# Nanobody design against a DUF3298 domain-containing protein

The target is a DUF3298 domain-containing protein from Actinomycetota.

Target sequence: MCSDWRCAEHDAVLPFHVAEHISREIVDAARMQLRVPLWCPWPMLPGWTVTGVAWVGDDRTRGRGSAVACSGPAPLGGAADVLLIAEEPGMGLGPRFAGLDAPDLGPLVPERMAATAAQAKVRAAGHETPMWAIDTRDDRSVYVGEAKGVWLYAVAWPASAGYVLAEHVTLHDLAEFVPNELVYGAPSPYLHGSA

Starting nanobody: QVQLQESGGGLVQAGGSLRLSCAASGRTFSRYIMGWFRQAPGKEREFVAAVTALGLFTYYADSVKGRFTISRDNAKNTVFLQMNSLKPEDTAVYYCAGMESGAGEFTPENFDYWGKGTQVTVSS

Folding the sequences together gives this model.
Amino acid sequence: MCSDWRCAEHDAVLPFHVAEHISREIVDAARMQLRVPLWCPWPMLPGWTVTGVAWVGDDRTRGRGSAVACSGPAPLGGAADVLLIAEEPGMGLGPRFAGLDAPDLGPLVPERMAATAAQAKVRAAGHETPMWAIDTRDDRSVYVGEAKGVWLYAVAWPASAGYVLAEHVTLHDLAEFVPNELVYGAPSPYLHGSA
Amino acid sequence: QVQLQESGGGLVQAGGSLRLSCAASGRTFSRYIMGWFRQAPGKEREFVAAVTALGLFTYYADSVKGRFTISRDNAKNTVFLQMNSLKPEDTAVYYCAGMESGAGEFTPENFDYWGKGTQVTVSS
């Protein structure tokens, strides 16, 4: 049977792993499984916590897609939730949470990215990383770019929380090390539920 | 284990065009920055152009901007260098090279994989 991310007659089926709880030990265990970055805002925005971690892969392939969930106060009031996703092409993790009905961006999004100026920037592991907004569902904001040789997705709920991502947020790769100062919170409603 | 093989070199008159190809075998290059360097006799190997792993960004040496275009086809594990408006000063051996993303500046020391090179000669 096919996974939610890949369903083709000859495609490999890769397990999706979502941690039931979040702690430093769980993040350490997850990062050891990965061959892609594990992006997290660092320093954390005031009042923000890490609320989940997930990855796609198995022992043979290792993690070919990863996600970190964070939550905190939105600048315009209320709460915001963010997913930061790193994935090799074709894993489908980013497109799933972006609200696309396909395992990849299709050809039109990359063509637009090559033809237009980026709408946002993040600093990923010390490198300025341009990001392009993607039109998808109206309940979220989605930005896509390239960092460390793979796709980088940033997804924010509600859509107005995309402002947080557009303001040059700094991302740290937790696969390199996990800061002792990270704060962990309640499980993400989007990573553990129907998004 | 990655092997790089260039093709498309040759002799061309000034003002002419050539297209170089670089085929990769072994592991896929989907995670690598790919680039072209060149070396004229008696000179150090110099950077020509690079393209990022997903193909979103390209970089060029000032001496070739506007005349050369780098591209890649990850489905075929192939990198191309389109060279237009060639000058005698472009005469060199051209090398395809690959580096891991995030490794830093485009210097020969940061590239881990190299092809054997292909000769380009531009006659005046």
């Amino acid at each position: 049977m096919c996974s939610d991310w890949r369903c083709a007659e000859h495609d490999a089926v890769l397990p999706f792993h979502v941690a039931e709880h979040i702690s430093r030990e769980i993040v350490d265990a997850a990062r050891m499984q990965l061959r892609v970055p594990l992006w997290c805002p660092w320093p954390m925005l005031p009042g923000w916590t890490v609320t989940g971690v997930a990855w796609v892969g198995d022992d043979r392939t290792r993690g070919r897609g990863s996600a970190v969930a964070c939550s905190g106060p939105a600048p315009l009031g209320g709460a915001a939730d963010v997913l930061l996703i790193a994935e090799e092409p074709g894993m489908g993790l980013g497109p799933r949470f972006a609200g696309l009905d396909a395992p990849d961006l299709g050809p039109l999004v990359p063509e637009r990215m090559a033809a237009t100026a980026a709408q946002a920037k993040v600093r990923a592991a010390g490198h300025e990383t341009p990001m392009w907004a993607i039109d998808t569902r109206d309940d979220r904001s989605v930005y896509v770019g390239e960092a460390k040789g793979v796709w980088l997705y940033a997804v924010a709920w509600p859509a107005s929380a995309g402002y947080v991502l557009a303001e040059h947020v700094t991302l740290h790769d937790l696969a390199e090390f996990v800061p002792n100062e990270l704060v962990y919170g309640a499980p993400s409603p989007y990573l553990h539920g129907s998004a | 284990q990655v092997q790089l093989q260039e093709s498309g070199g040759g002799l061309v008159q000034a003002g002419g065009s050539l297209r170089l190809s670089c085929a990769a075998s072994g592991r896929t290059f989907s995670r690598y920055i790919m680039g072209w360097f060149r070396q004229a006799p008696g000179k150090e190997r110099e950077f020509v152009a690079a393209v990022t792993a997903l193909g979103l960004f390209t970089y060029y040496a000032d001496s070739v901007k506007g005349r050369f275009t780098i591209s890649r086809d990850n489905a075929k594990n192939t990198v191309f260098l389109q060279m237009n408006s060639l000058k005698p000063e472009d005469t060199a051996v051209y090398y395809c090279a690959g580096m891991e993303s995030g490794a830093g500046e485009f210097t020969p020391e940061n590239f881990d994989y190299w092809g054997k090179g292909t000769q380009v000669t531009v006659s005046s």

None of these binders has been made or assayed; all structures and binding effects are predictions.

## Across the CDR loops

The first variant, Ser101→His + Gly102→Gln in CDR3 (numbered sequentially along the chain), leaves predicted binding about the same. The starting design has no reliable placement on the target. Here the backbone of Gln102 hydrogen-bonds to target His127, while His101 finds no lasting partner. The starting sequence remains the working design.

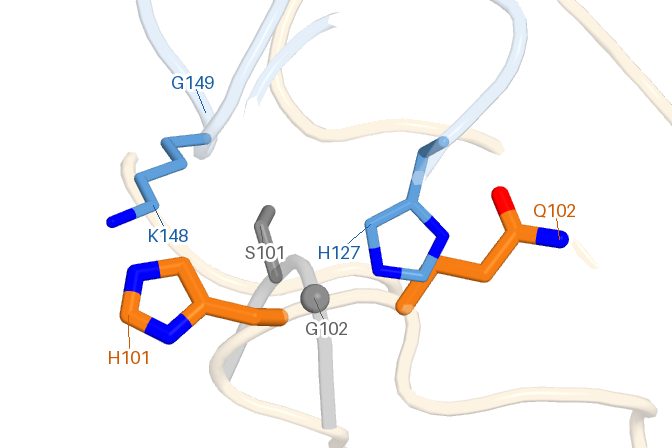
Ser101→His + Gly102→Gln, with old side chains gray, new ones orange, and target His127, Lys148 and Gly149 blue. These views use one predicted model apiece and draw its polar contacts as dashes; the text goes by what most predictions agree on, which may be fewer bonds.

Leu54→Phe + Leu56→Phe in CDR2 is disfavored by the calculation. Both side chains stay hydrophobic but become larger and aromatic. The binder's position is uncertain before and after, so contacts cannot explain the loss.

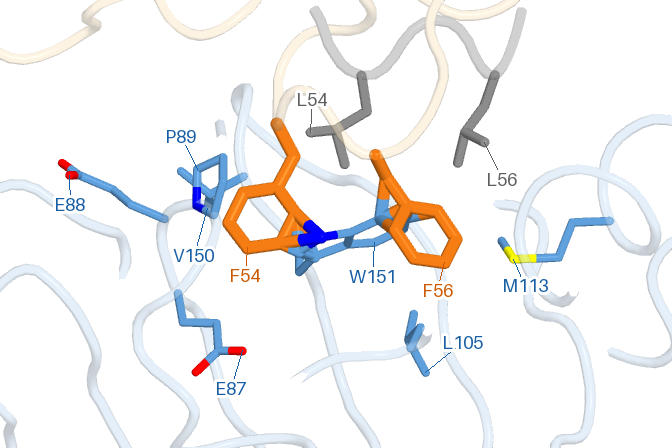
Leu54→Phe + Leu56→Phe with target Pro89, Met113, Val150 and Trp151.

Arg31→Asn + Ala53→Gly gives a predicted loss. CDR1 gives up a positive charge and CDR2 a methyl group, but neither design docks convincingly, leaving the structural cause unknown.

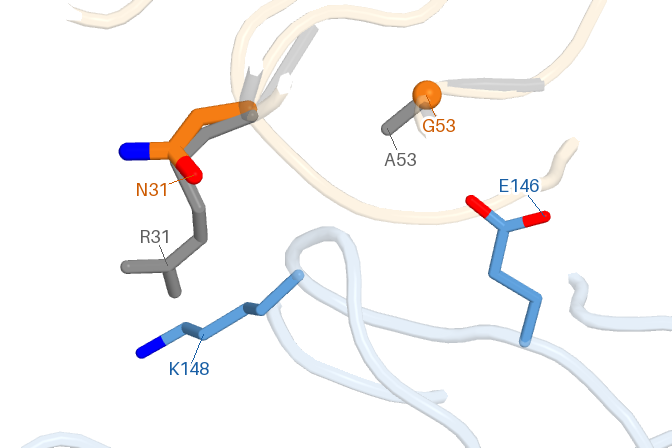
Arg31→Asn + Ala53→Gly near target Glu146 and Lys148, with the old binder laid onto the new pose.

With Gly102→Asp + Pro108→Ala in CDR3, the modelled interface improves greatly. The nanobody now takes a defined position, with Asp102 resting against target Lys148 despite the nearby negative charge of target Glu176. Ala108 makes no persistent contact. Replacing a glycine and a proline changes the backbone shapes a loop can adopt, which may let CDR3 settle, although neither edit can be credited alone. This variant becomes the working design.

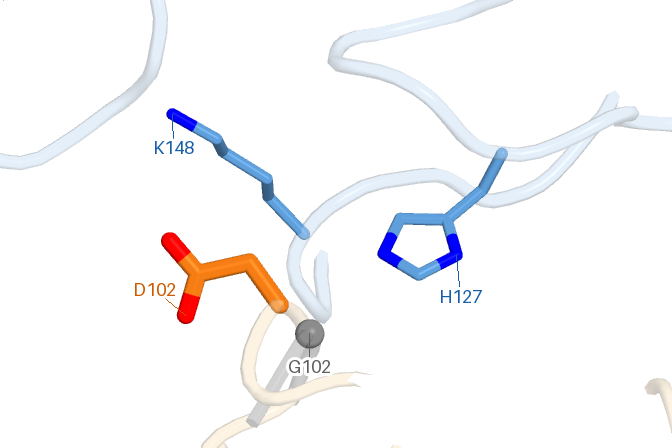
Gly102→Asp with target His127 and Lys148.

## CDR2 and its neighboring loops

Leu54→Val + Leu56→Gln is predicted to destabilize the complex severely. In the working design, Leu54 lies against target Pro89, Glu146, Val150 and Trp151, and its backbone hydrogen-bonds to Glu146. Leu56 meets target Pro110, Met113, Gly145, Glu146 and Trp151. The variant has no dependable placement, plausibly because a shorter valine and a polar glutamine cover this largely nonpolar surface poorly.

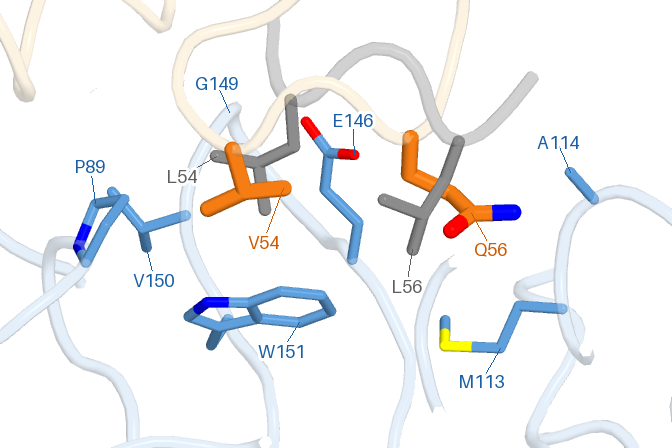
Leu54→Val + Leu56→Gln with target Pro89, Met113, Val150 and Trp151.

Ala53→Ser in CDR2 brings a large predicted loss. Ala53 sits against target Gly149 and bonds through its backbone to target Glu146; with serine, the binding arrangement is no longer defined. Such a close approach may leave little room for a hydroxyl group, or no partner to replace the water it sheds.

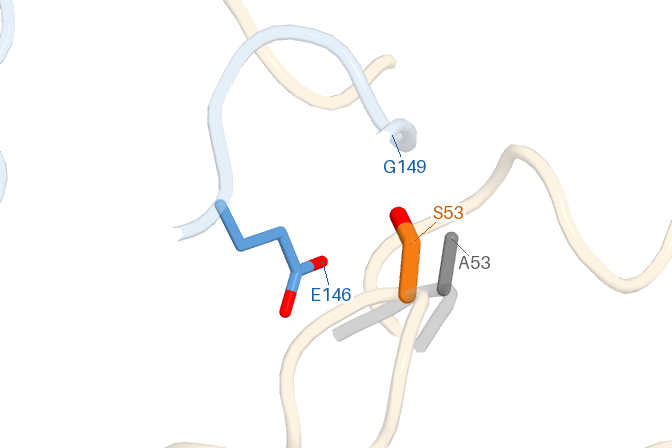
Ala53→Ser with target Glu146 and Gly149.

Leu56→Ala + Asp102→Glu, spanning CDR2 and CDR3, is predicted to diminish binding. Ala56 touches target Glu146 and forms a backbone hydrogen bond to it, but loses the leucine's other partners. Glu102 leaves target Lys148 and only grazes target Ala125 and His127. Although binder Leu54 gains contact with target Gly149, binder Arg31 loses its hold on target Lys148 and Val150 and approaches the like-charged target Arg35. The loss probably reflects both thinner packing and this wider rearrangement.

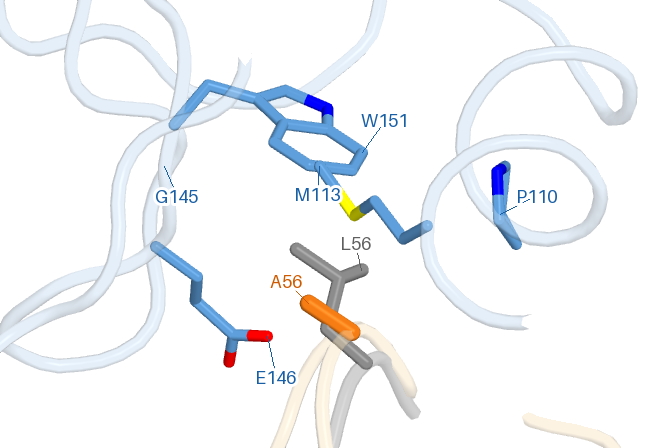
Leu56→Ala with target Pro110, Met113, Glu146 and Trp151.

Arg31→Lys + Ser101→His, in CDR1 and CDR3, is strongly disfavored by the calculation. Arg31 hydrogen-bonds to the backbones of target Arg35 and Lys148 and leans on target Val150, while Ser101 touches that same lysine. The variant cannot be placed reliably. Lysine keeps the charge at position 31 but lacks arginine's broad, flat array of hydrogen-bond donors, which may matter; the bulkier histidine could also contribute.

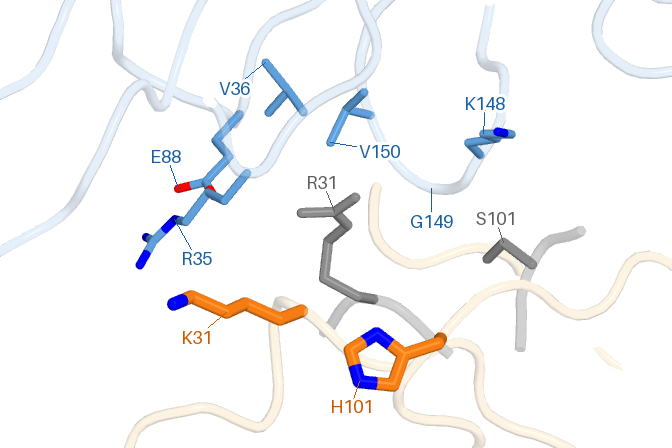
Arg31→Lys + Ser101→His with target Arg35, Glu88, Lys148 and Val150.

With Leu54→Met in CDR2, the modelled interface deteriorates sharply. The leucine's fit among target Pro89, Glu146, Val150 and Trp151 gives way to an uncertain docking. Methionine is also nonpolar and similar in size, so this site seems to depend on leucine's branched, less flexible shape.

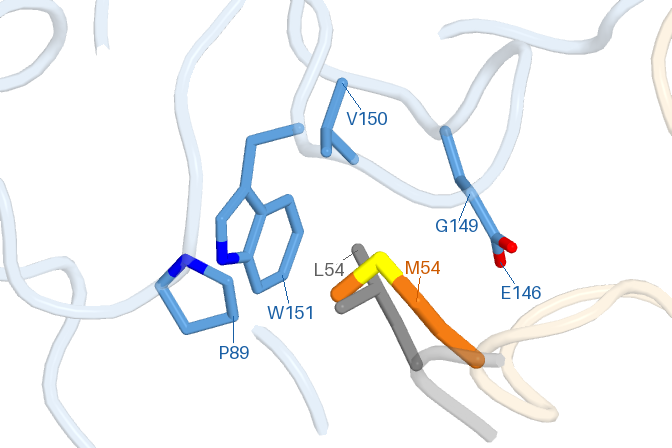
Leu54→Met with target Pro89, Glu146, Val150 and Trp151.

## Around target Glu146 and Lys148

Ile33→Val + Thr52→Ser is predicted to stabilize the complex. Position 33 in CDR1 has no regular target partner either way, and Ser52 in CDR2 keeps the threonine's hydrogen bond to target Glu146. The new contact appears elsewhere, as binder Leu56 reaches target Trp132. Trimming a methyl group from each residue may let CDR2 seat differently. Both edits join the working design.

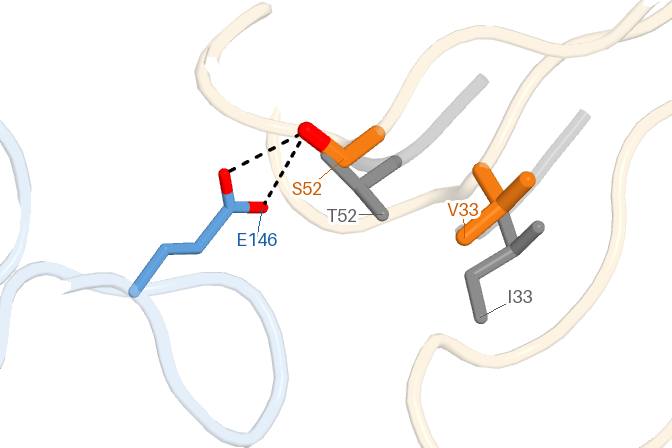
Ile33→Val + Thr52→Ser with target Glu146.

Arg31→Asn + Asp102→Gly, in CDR1 and CDR3, produces a large predicted loss. In the working design, Arg31 forms a salt bridge with target Glu88 alongside its bonds to the target backbone, and Asp102 rests on target Lys148. No clear binding position survives the edits. Asparagine is neutral and probably too short for the arginine's role, while glycine may loosen CDR3.

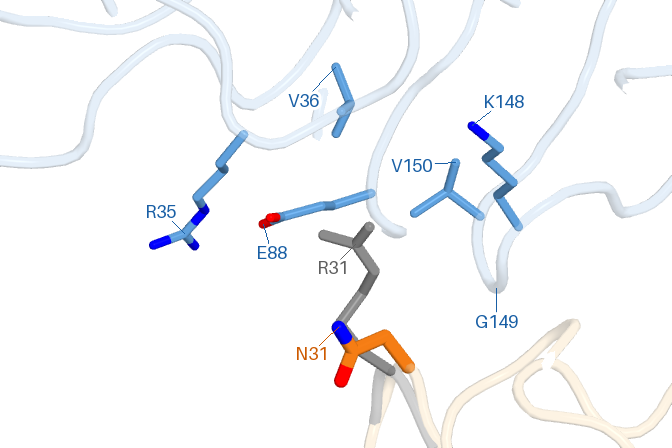
Arg31→Asn with target Arg35, Glu88, Lys148 and Val150.

Leu56→Glu in CDR2 is predicted to diminish binding greatly. Leucine contacts target Pro110, Met113, Trp132, Gly145 and Glu146, whereas the glutamate variant finds no convincing placement. Burying a carboxylate among nonpolar groups, beside an acidic target residue, is likely to be costly.

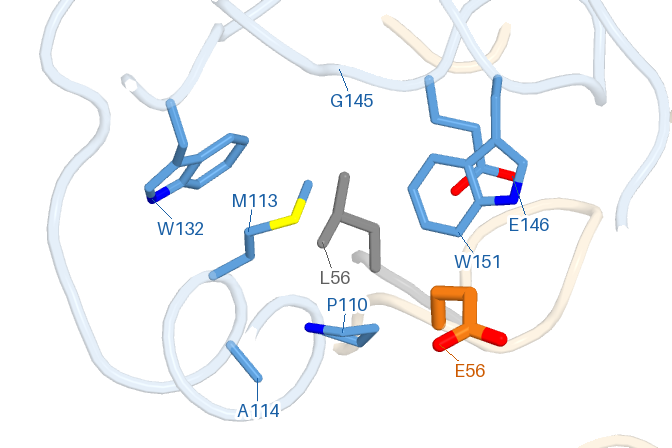
Leu56→Glu with target Pro110, Met113, Trp132 and Glu146.

Phe57→Tyr in CDR2 yields a predicted gain. The ring still lies against target Pro130 and Trp132, and the residue now also touches target Glu146 and hydrogen-bonds to the backbones of Pro130 and Glu146. Binder Leu56 gains a bond from its own backbone to that glutamate. The added hydroxyl appears to satisfy polar groups at the edge of the patch without sacrificing aromatic packing. Tyr57 is carried forward.

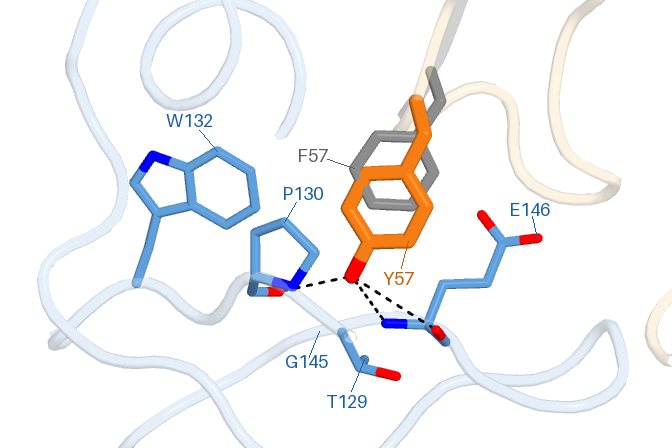
Phe57→Tyr with target Pro130, Trp132 and Glu146.

## CDR1 and the adjoining surface

With Arg31→Glu + Asp102→Leu, in CDR1 and CDR3, the modelled interface deteriorates greatly. Glu31 keeps none of the arginine's contacts, and its reversed charge is presumably unwelcome near target Glu88. Leu102 trades packing against target Lys148 for a backbone hydrogen bond to target His127, and binder Leu56 loses target Trp151. Any relief from removing a negative charge near target Glu176 fails to compensate.

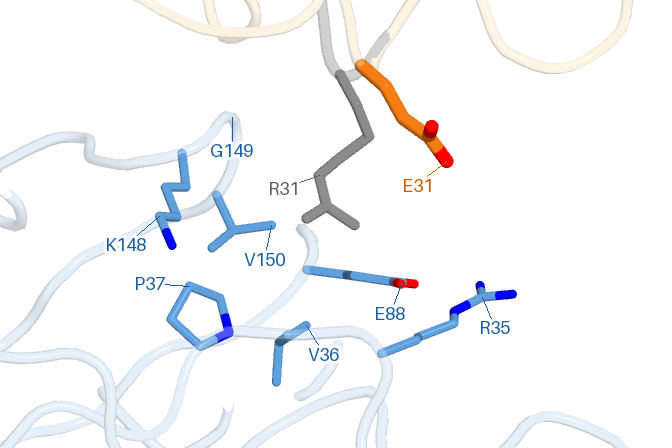
Arg31→Glu with target Arg35, Glu88, Lys148 and Val150.

Ala53→Tyr + Tyr57→Arg in CDR2 is strongly disfavored by the calculation. The alanine's close fit at target Gly149 and the tyrosine's contacts around target Pro130 and Trp132 give way to an unresolved placement. A large ring probably crowds position 53, and arginine may be a poor substitute for the aromatic surface at 57.

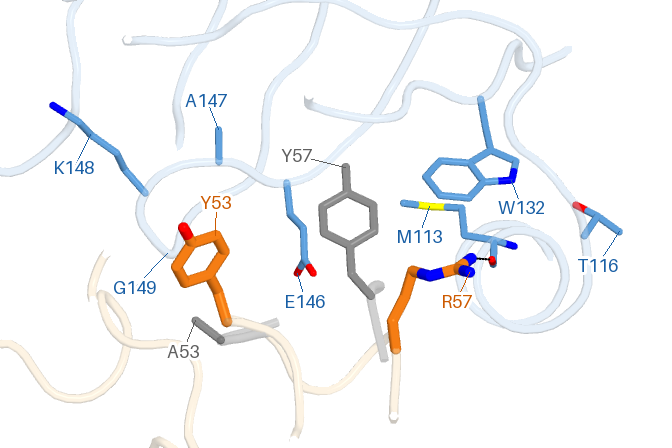
Ala53→Tyr + Tyr57→Arg with target Met113, Trp132, Glu146 and Gly149.

Arg31→Gln + Gly104→Asn is predicted to destabilize the complex. In CDR3, Asn104 settles against target His127, which the glycine only brushes. In CDR1, however, Gln31 loses the salt bridge to target Glu88 along with the arginine's other contacts. Binder Leu56 also parts from target Trp151. These losses seem to outweigh both the new packing and the separation of binder Asp102 from target Glu176.

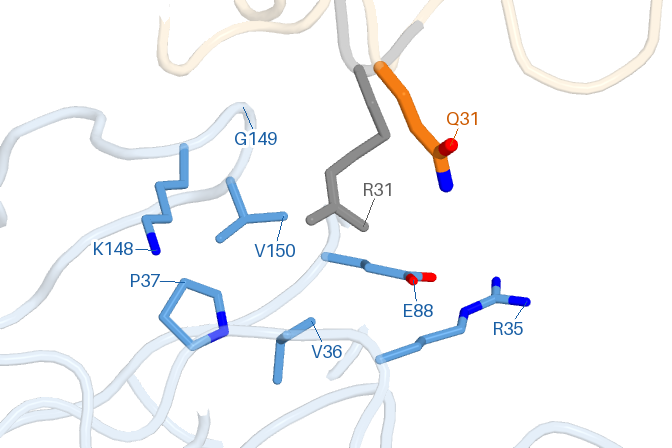
Arg31→Gln with target Arg35, Glu88, Lys148 and Val150.

For Arg31→Lys + Ser52→Arg, the result is a large predicted loss. Lys31 preserves the salt bridge to target Glu88, but loses the bonds to the target backbone and sits near the positive target Arg35. In CDR2, Arg52 meets target His127 instead of bonding to target Glu146, suggesting that it is too long for the serine's place. Binder Tyr57 and Asp102 pick up target Thr129 and His127, respectively. Meanwhile, binder Leu54 loses target Pro89, Leu56 its backbone bond to target Glu146, and Ser101 its contact with target Lys148.

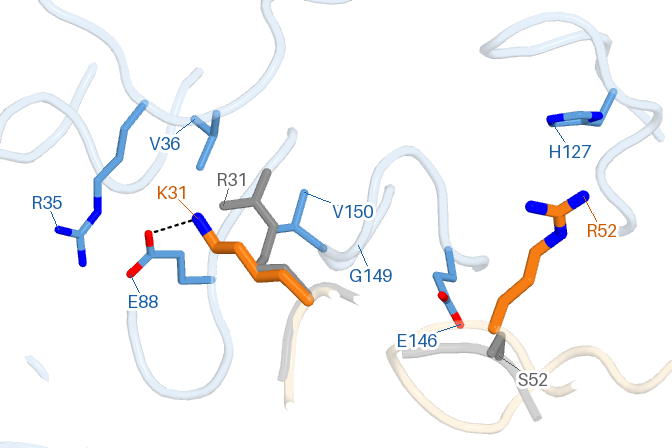
Arg31→Lys + Ser52→Arg with target Arg35, Glu88, His127 and Glu146.

Ser30→Gly in CDR1 is essentially neutral in the calculation. Either residue only skims target Gly149, so the side chain appears to contribute little. The working design keeps serine.

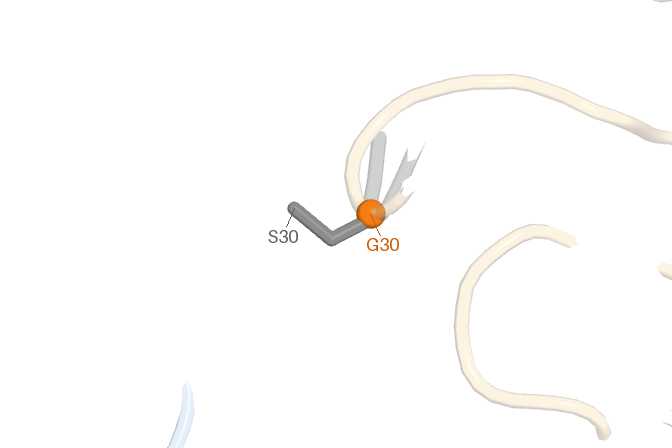
Ser30→Gly, with no target residue close enough to be drawn.

## The interface as a whole

The best design carries Ile33→Val + Thr52→Ser + Phe57→Tyr + Gly102→Asp + Pro108→Ala. The calculation strongly favors it over the start and models its interface with confidence.

Final sequence: QVQLQESGGGLVQAGGSLRLSCAASGRTFSRYVMGWFRQAPGKEREFVAAVSALGLYTYYADSVKGRFTISRDNAKNTVFLQMNSLKPEDTAVYYCAGMESDAGEFTAENFDYWGKGTQVTVSS

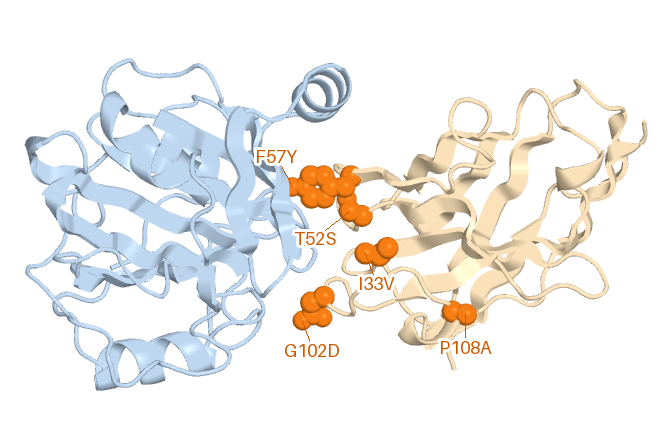
The final complex, with the target pale blue, the binder pale orange, and side chains that differ from the start as orange spheres.

The predictions favor a binder whose CDR2 gathers around target Glu146, bonding to it through a small hydroxyl side chain at 52 and the backbones of 53, 54 and 56. They prefer alanine at 53 against target Gly149, and leucines at 54 and 56 over the nonpolar surface around target Trp151. Tyrosine at 57 combines ring packing with hydrogen bonds to the target backbone.

In CDR1, they favor Arg31, which pairs with target Glu88 while also bonding to the target backbone. Every variant replacing it fares worse, though each carries a second edit. In CDR3, Ser101 and Asp102 rest against target Lys148. The predicted benefit of Asp102 comes jointly with Ala108, as that of Ser52 does with Val33.

The predictions argue against added bulk or polarity at 53, a long charged residue at 52, and a short, polar or acidic one at 56. Even mild-looking edits, such as serine at 53 or methionine at 54, carry large predicted costs on this surface.